Student: The target is a GrpB family protein from Micrococcales: MTRWQLTTPESVQQALAALHEERRKLIADGIPGDLFLTGGSSLAGLLTKGDIDLHLRVTADDFAVAVSRLPCLFTAARSEIWTPWFAVFERASVPSVGVAVTVVDSEHDLRFVRSWERMGQNAAAREQYNLLKRTSADVETDKSRFFDHLAAAAS

The starting minibinder is: MRRVIRRIRGFSSSERRFLERLQRFIDSGPSAEAFVALIASLSSDQRRAIRRFERSIDSDRYL

Predicted structure:
Amino acid sequence: MTRWQLTTPESVQQALAALHEERRKLIADGIPGDLFLTGGSSLAGLLTKGDIDLHLRVTADDFAVAVSRLPCLFTAARSEIWTPWFAVFERASVPSVGVAVTVVDSEHDLRFVRSWERMGQNAAAREQYNLLKRTSADVETDKSRFFDHLAAAAS
Amino acid sequence: MRRVIRRIRGFSSSERRFLERLQRFIDSGPSAEAFVALIASLSSDQRRAIRRFERSIDSDRYL
């Protein structure tokens, strides 16, 4: 059984502090890209397990270097869904940290950017996300479909 | 499961063989280093084939 907790303004500030710390580590290890906070911990009012979900946006020229160096900080995850434009890493710390790596302006990159931008702008979307987390028998599948629609919507 | 590449229409035999090899490689759980080496070896035609394949299947995406 999953125990959800509500993201508060204070917990968002803690997640932002974690983001800044991870940015510093990337710079120290020469890992290129721009790192952003996403996920349920990024917005007050969302349900979360307390994990930190990060999005690393890299140029096409930098993708190979970023993916090759990230193992010094994280463990490769979900390798079955990797593409030349997308990879995933994680660290089983407390809180756990996930990093999704996308090539800037690729289809998956724009899905991330549009999804979290629209989550920030749209209270109804945030309510639907929370309802999904409370009620879904298959959260990952239902989340994927939810974000398919959210990212595809005309603005 | 999206691993039935031989049944997908609109791909040449050469593209299908490449996509099947790629799928087996990915399913083997490669290291980040091995994955990077593969990416560096891909031609433009192979990259286009991957993109077309990804768009042609209905699959759950991360996020």

All structures and binding effects here are computed predictions, untested by experiment.

The first round makes I26L in binder helix 1, where isoleucine rests against target E80. What happens?

Tutor: It is expected to enhance affinity greatly, and this becomes the parent. Leucine keeps target E80, reaches W82 and forms a backbone hydrogen bond to S79. Branching farther from the backbone may let it fit better.

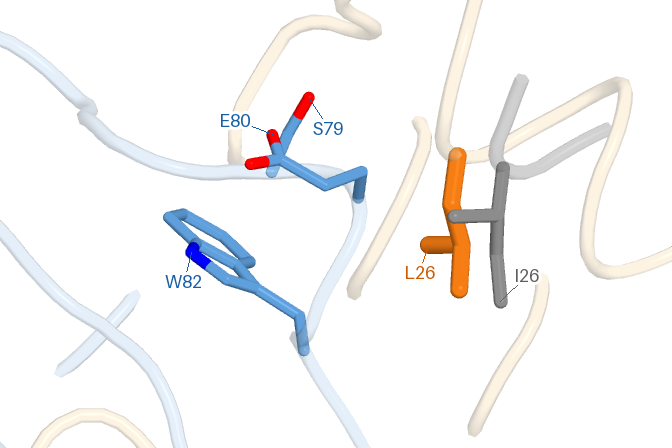
I26L with target S79, E80 and W82, showing the old side chain in gray, the new in orange and target residues in blue. Dashes in these pictures mark polar contacts in a single prediction; the text goes by what most predictions agree on, which may be fewer bonds.

Student: What about R6E, at a loop position with no steady target contact?

Tutor: Predicted affinity is about unchanged, so the parent stays. Glutamate finds no partner either, which probably explains why reversing the charge matters little.

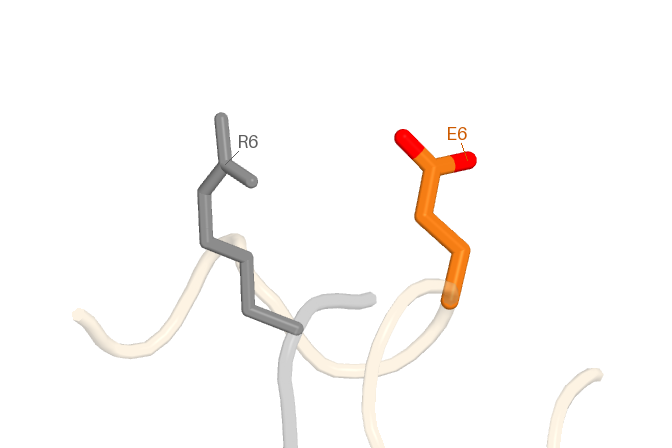
R6E, with no target residue close enough to draw.

Student: In helix 2, binder I39 touches target P84. How does I39V fare?

Tutor: No real change is expected, and the edit is dropped. Valine still reaches target P84, so the extra carbon seems dispensable.

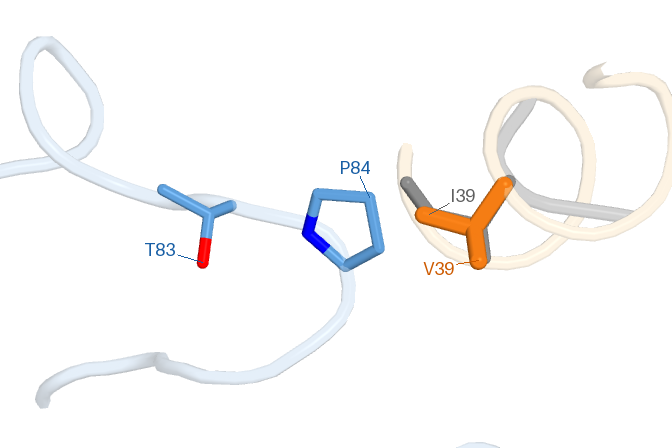
I39V with target T83 and P84.

Student: And S59V, at a loop serine that grazes target S144?

Tutor: Affinity should stay similar, so the parent stands. Valine settles against target F86, H108 and F112, but binder R61 loses its backbone hydrogen bond to target S144. Gains and losses may cancel.

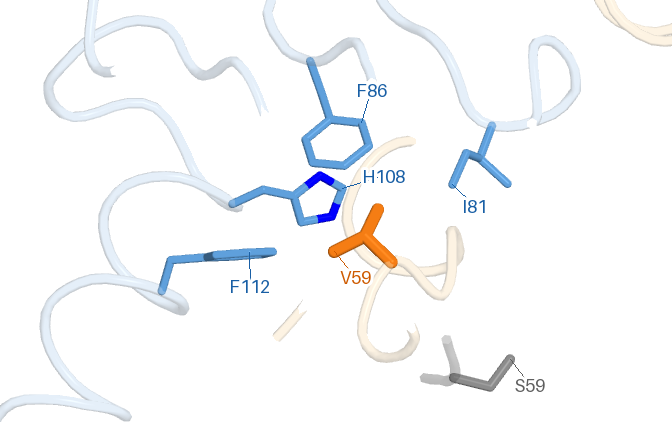
S59V with target I81, F86, H108 and F112.

Student: Next come Q23K, P30Q, A32H and F35W. Binder Q23 hydrogen-bonds to target E80's backbone, and the loop proline brushes target S79. In helix 2, the alanine touches target V67 and P71, and the phenylalanine target F63, W82 and T83.

Tutor: Together they are expected to reduce affinity sharply and are discarded. No reliable binding arrangement emerges. Larger rings may crowd helix 2's contact face, but no single edit can be blamed.

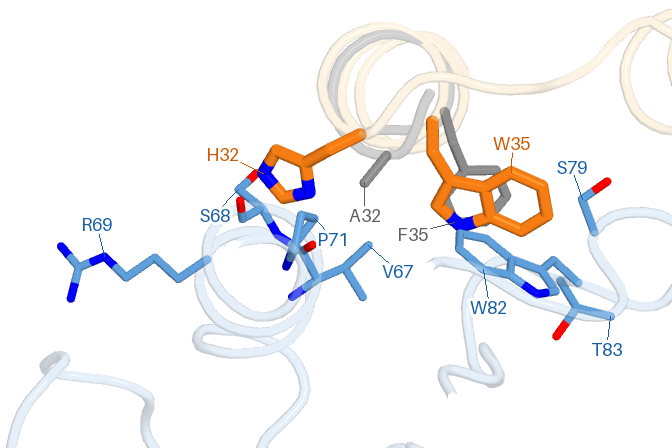
F35W and A32H overlaid on the parent's pose, with target V67, P71, W82 and T83 among the neighbors.

Student: Binder loop residue D60 forms a salt bridge with target R78. What does D60G do?

Tutor: It is expected to reduce affinity, so aspartate stays. Glycine only skims target R111, K143 and S144. The lost bridge and a floppier loop may outweigh a new bridge from binder D58 to target R111.

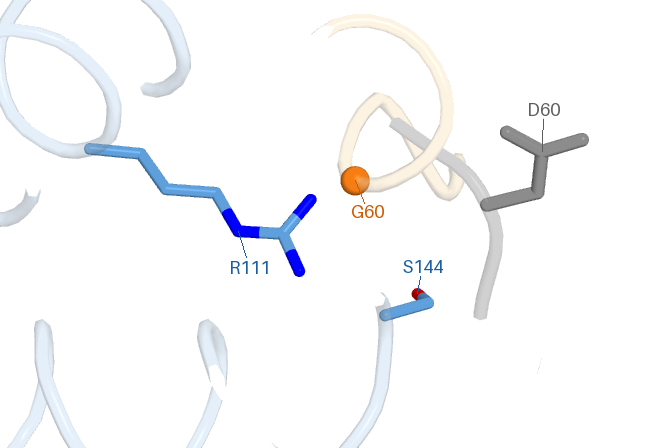
D60G with target R111 and S144.

Student: What of F35H alone, changing the ring that meets target F63, W82 and T83?

Tutor: A large reduction in affinity is expected, and the parent is kept. Histidine touches target F63 and hydrogen-bonds to P84's backbone, but the binder shifts, and its L26 loses target S79 and E80. This patch probably prefers a nonpolar ring.

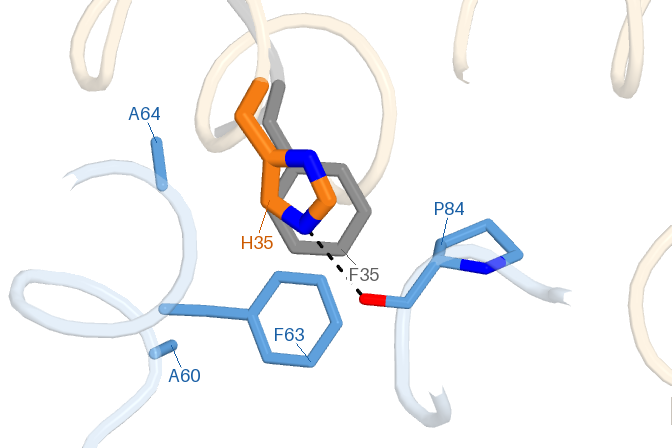
F35H with target A60, F63, A64 and P84.

Student: The binder's terminal L63 lies against target F112, W116 and F147, with a backbone hydrogen bond to R111. What follows from L63R?

Tutor: It is expected to reduce affinity severely and is rejected. The binder can no longer be placed reliably, plausibly because a charged side chain suits that aromatic pocket poorly, especially beside the target's positive R111.

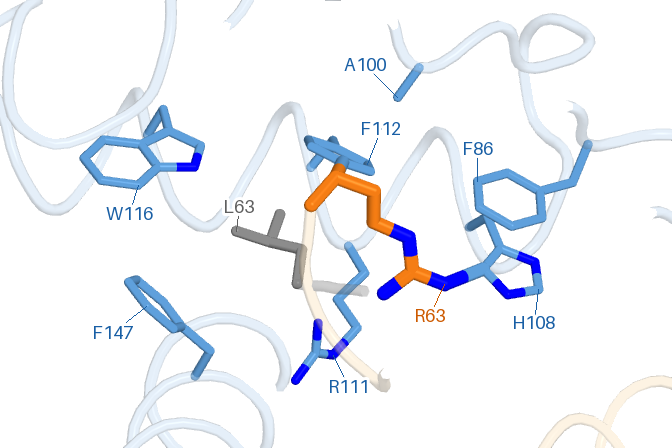
L63R with target residues including R111, F112, W116 and F147.

Student: Now A32I, L42F, R55K and L63Y. Beforehand, the alanine touches target V67 and P71, binder L42 grazes target P84, the arginine forms a salt bridge with target E107, and binder L63 occupies the aromatic pocket.

Tutor: Expected affinity falls steeply, so none is kept. There is no dependable model of the complex. Extra bulk at binder position 32 or 63 could be responsible, though this round cannot separate the edits.

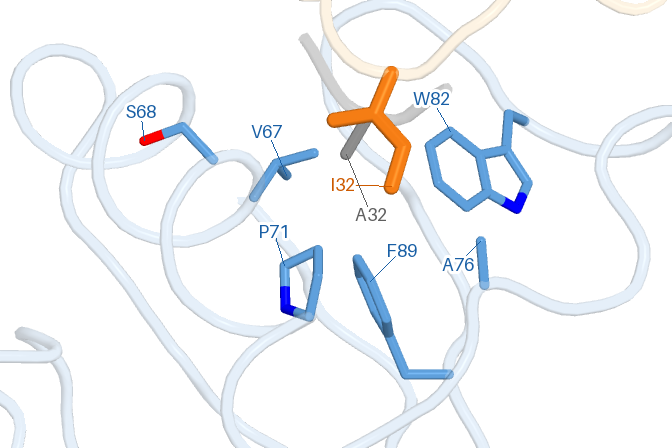
A32I with target V67, S68, P71, A76, W82 and F89.

Student: In helix 3, binder R47 lightly contacts target P84 and W85. Does R47K matter?

Tutor: Modeled affinity hardly moves, and the parent remains. Lysine leans on target W85 and preserves the charge, apparently an even trade.

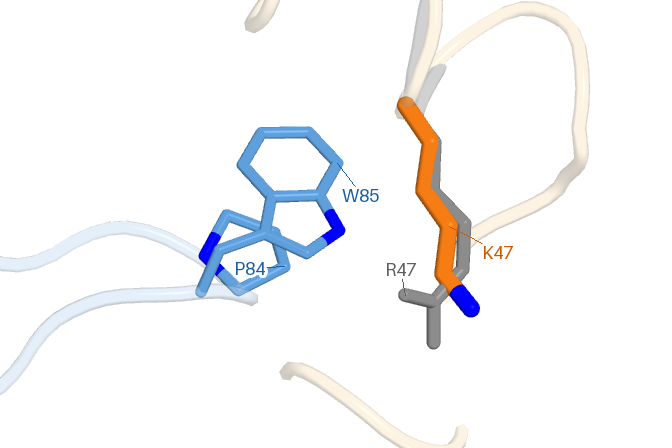
R47K with target P84 and W85.

Student: How about E20R, L22F and Q23A in helix 1, with S44D in helix 3? Only the glutamine has a steady contact, its hydrogen bond to target E80.

Tutor: The set is expected to leave affinity much the same and is not adopted. That bond disappears, the phenylalanine brushes target W82 and P84, and the others make no lasting contact. The bond therefore seems nonessential.

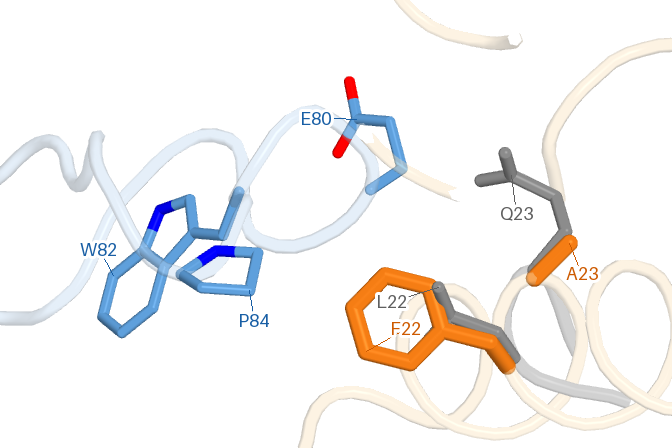
L22F and Q23A with target E80, W82 and P84.

Student: And S59E, replacing the serine that skims target S144?

Tutor: No appreciable effect is predicted, so serine stays. Glutamate also just skims target S144, apparently finding no partner for its charge.

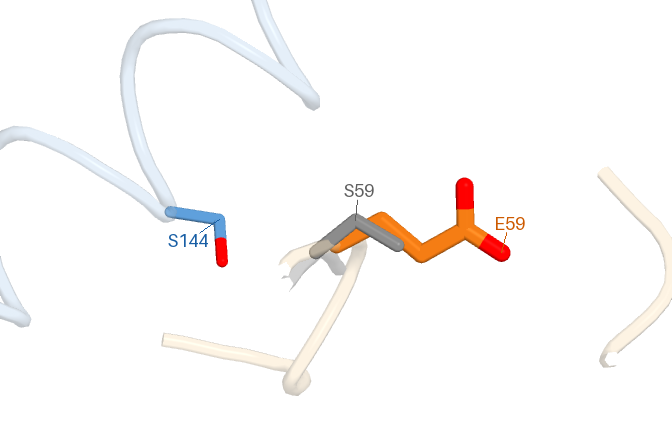
S59E with target S144.

Student: Consider L26P, I50V, R51M and R61Y. The leucine meets target S79, E80 and W82, the isoleucine target T83 through W85, and binder R51 target W85. Binder R61 bonds to target H108, S144 and D148 while lying near positive R111.

Tutor: These are expected to reduce affinity greatly and are set aside. With no trustworthy pose, the cause is uncertain. Proline may disrupt helix 1, and tyrosine cannot keep the salt bridge to target D148.

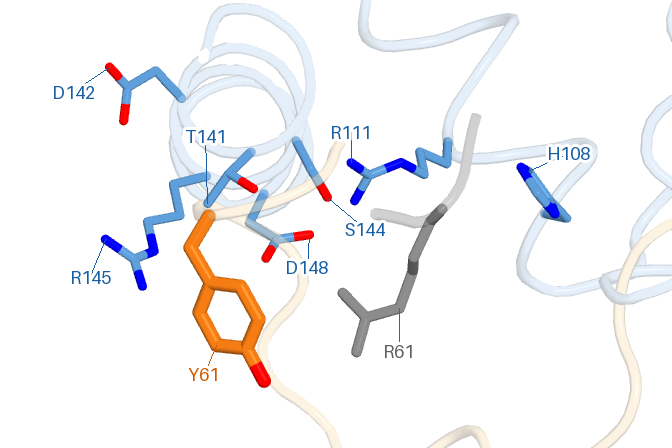
R61Y overlaid on the parent's pose, with target residues including H108, R111, S144 and D148.

Student: What about I50M alone, where helix 3 rests on target T83, P84 and W85?

Tutor: Reduced affinity is expected, so isoleucine is retained. Methionine keeps target P84 and W85 but loses T83. A branched side chain may fit this loop more snugly than a flexible one.

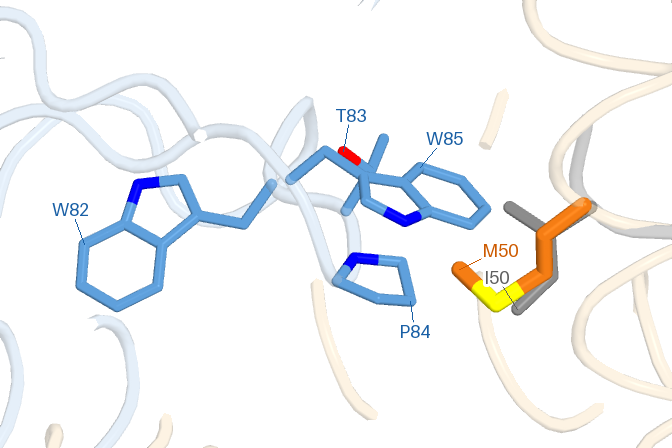
I50M with target W82, T83, P84 and W85.

Student: Next are I8L, A32P, E54L and R61D. The isoleucine has no steady contact, the alanine touches target V67 and P71, the glutamate grazes target T83 and W85, and the arginine bridges to target D148 near R111.

Tutor: Predicted affinity stays level, leaving the parent in place. Binder L8 remains unengaged, proline adds target A76 and F89, binder L54 presses on target T83 and W85, and aspartate pairs with target R111. Losses may offset this, including binder I50's contact with target T83.

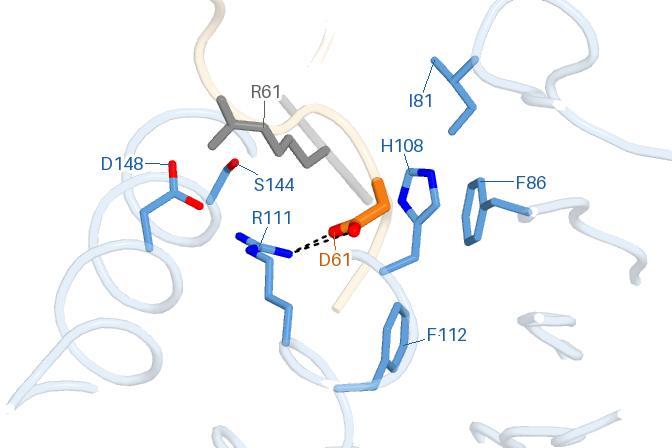
R61D with target residues including F86, R111, F112 and D148.

Student: And A32P by itself, at the alanine beside target V67 and P71?

Tutor: It is expected to be roughly neutral and is not kept. Proline gains target A76 and F89 but gives up V67, perhaps just exchanging nonpolar contacts.

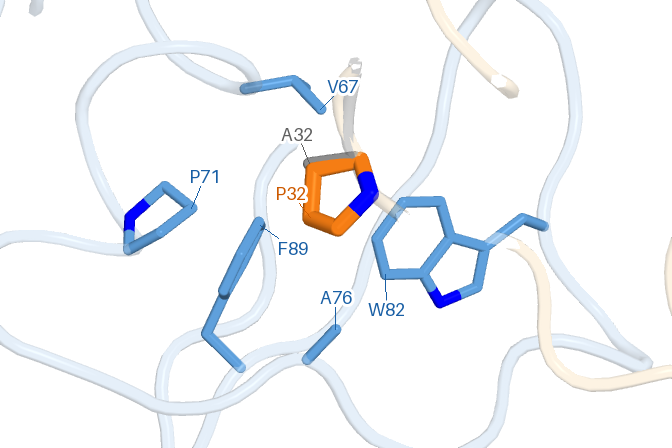
A32P with target V67, P71, A76, W82 and F89.

Student: What if L22F, A32P, S59V and R61D come together? In the parent, the leucine lacks steady contact, the alanine meets target V67 and P71, the serine brushes target S144, and the arginine contacts target H108, R111, S144 and D148.

Tutor: This is expected to enhance affinity and becomes the parent. Phenylalanine grazes target W82 and P84, proline covers target V67, P71, A76 and F89, and valine nestles against target F86, H108 and F112. Aspartate bridges to target R78, though near negative E140. Each edit appears earlier without benefit, alone or in a group, so the gain may depend on combining them. Perhaps valine anchors the loop while aspartate removes the repulsion from target R111.

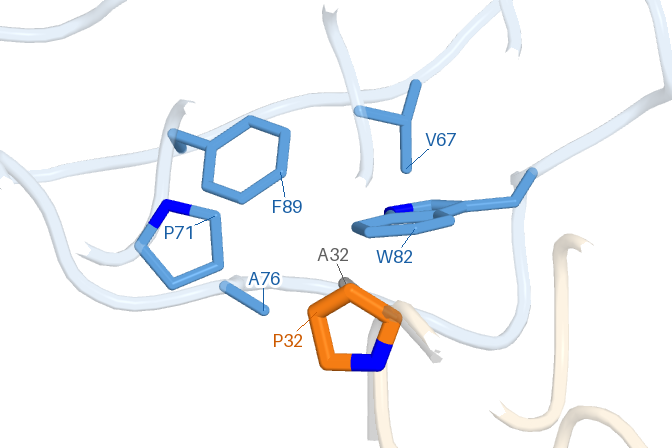
A32P with target V67, P71, A76, W82 and F89.

Student: Which design is best overall?

Tutor: This parent, carrying L22F, I26L, A32P, S59V and R61D, has far better predicted affinity than the start: MRRVIRRIRGFSSSERRFLERFQRFLDSGPSPEAFVALIASLSSDQRRAIRRFERSIDVDDYL

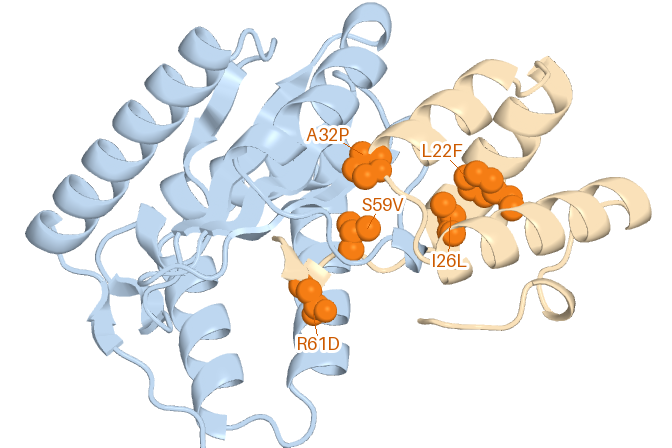
The final complex, with the target pale blue, the binder pale orange and side chains differing from the start as orange spheres.

Student: What does this target want from a binder?

Tutor: The predictions favor well-fitted nonpolar side chains along the target's S79 to W85 loop: leucine at binder position 26, phenylalanine at 35 and isoleucine at 50. In the binder's tail, they favor leucine at 63 against target F112 and F147, and aspartate at 60 near a target arginine. Binder F22, P32, V59 and D61 are favored as a set.

They argue against histidine at binder position 35, methionine at 50, glycine at 60 and arginine at 63. Added contacts alone often bring no predicted gain, so check what each edit displaces.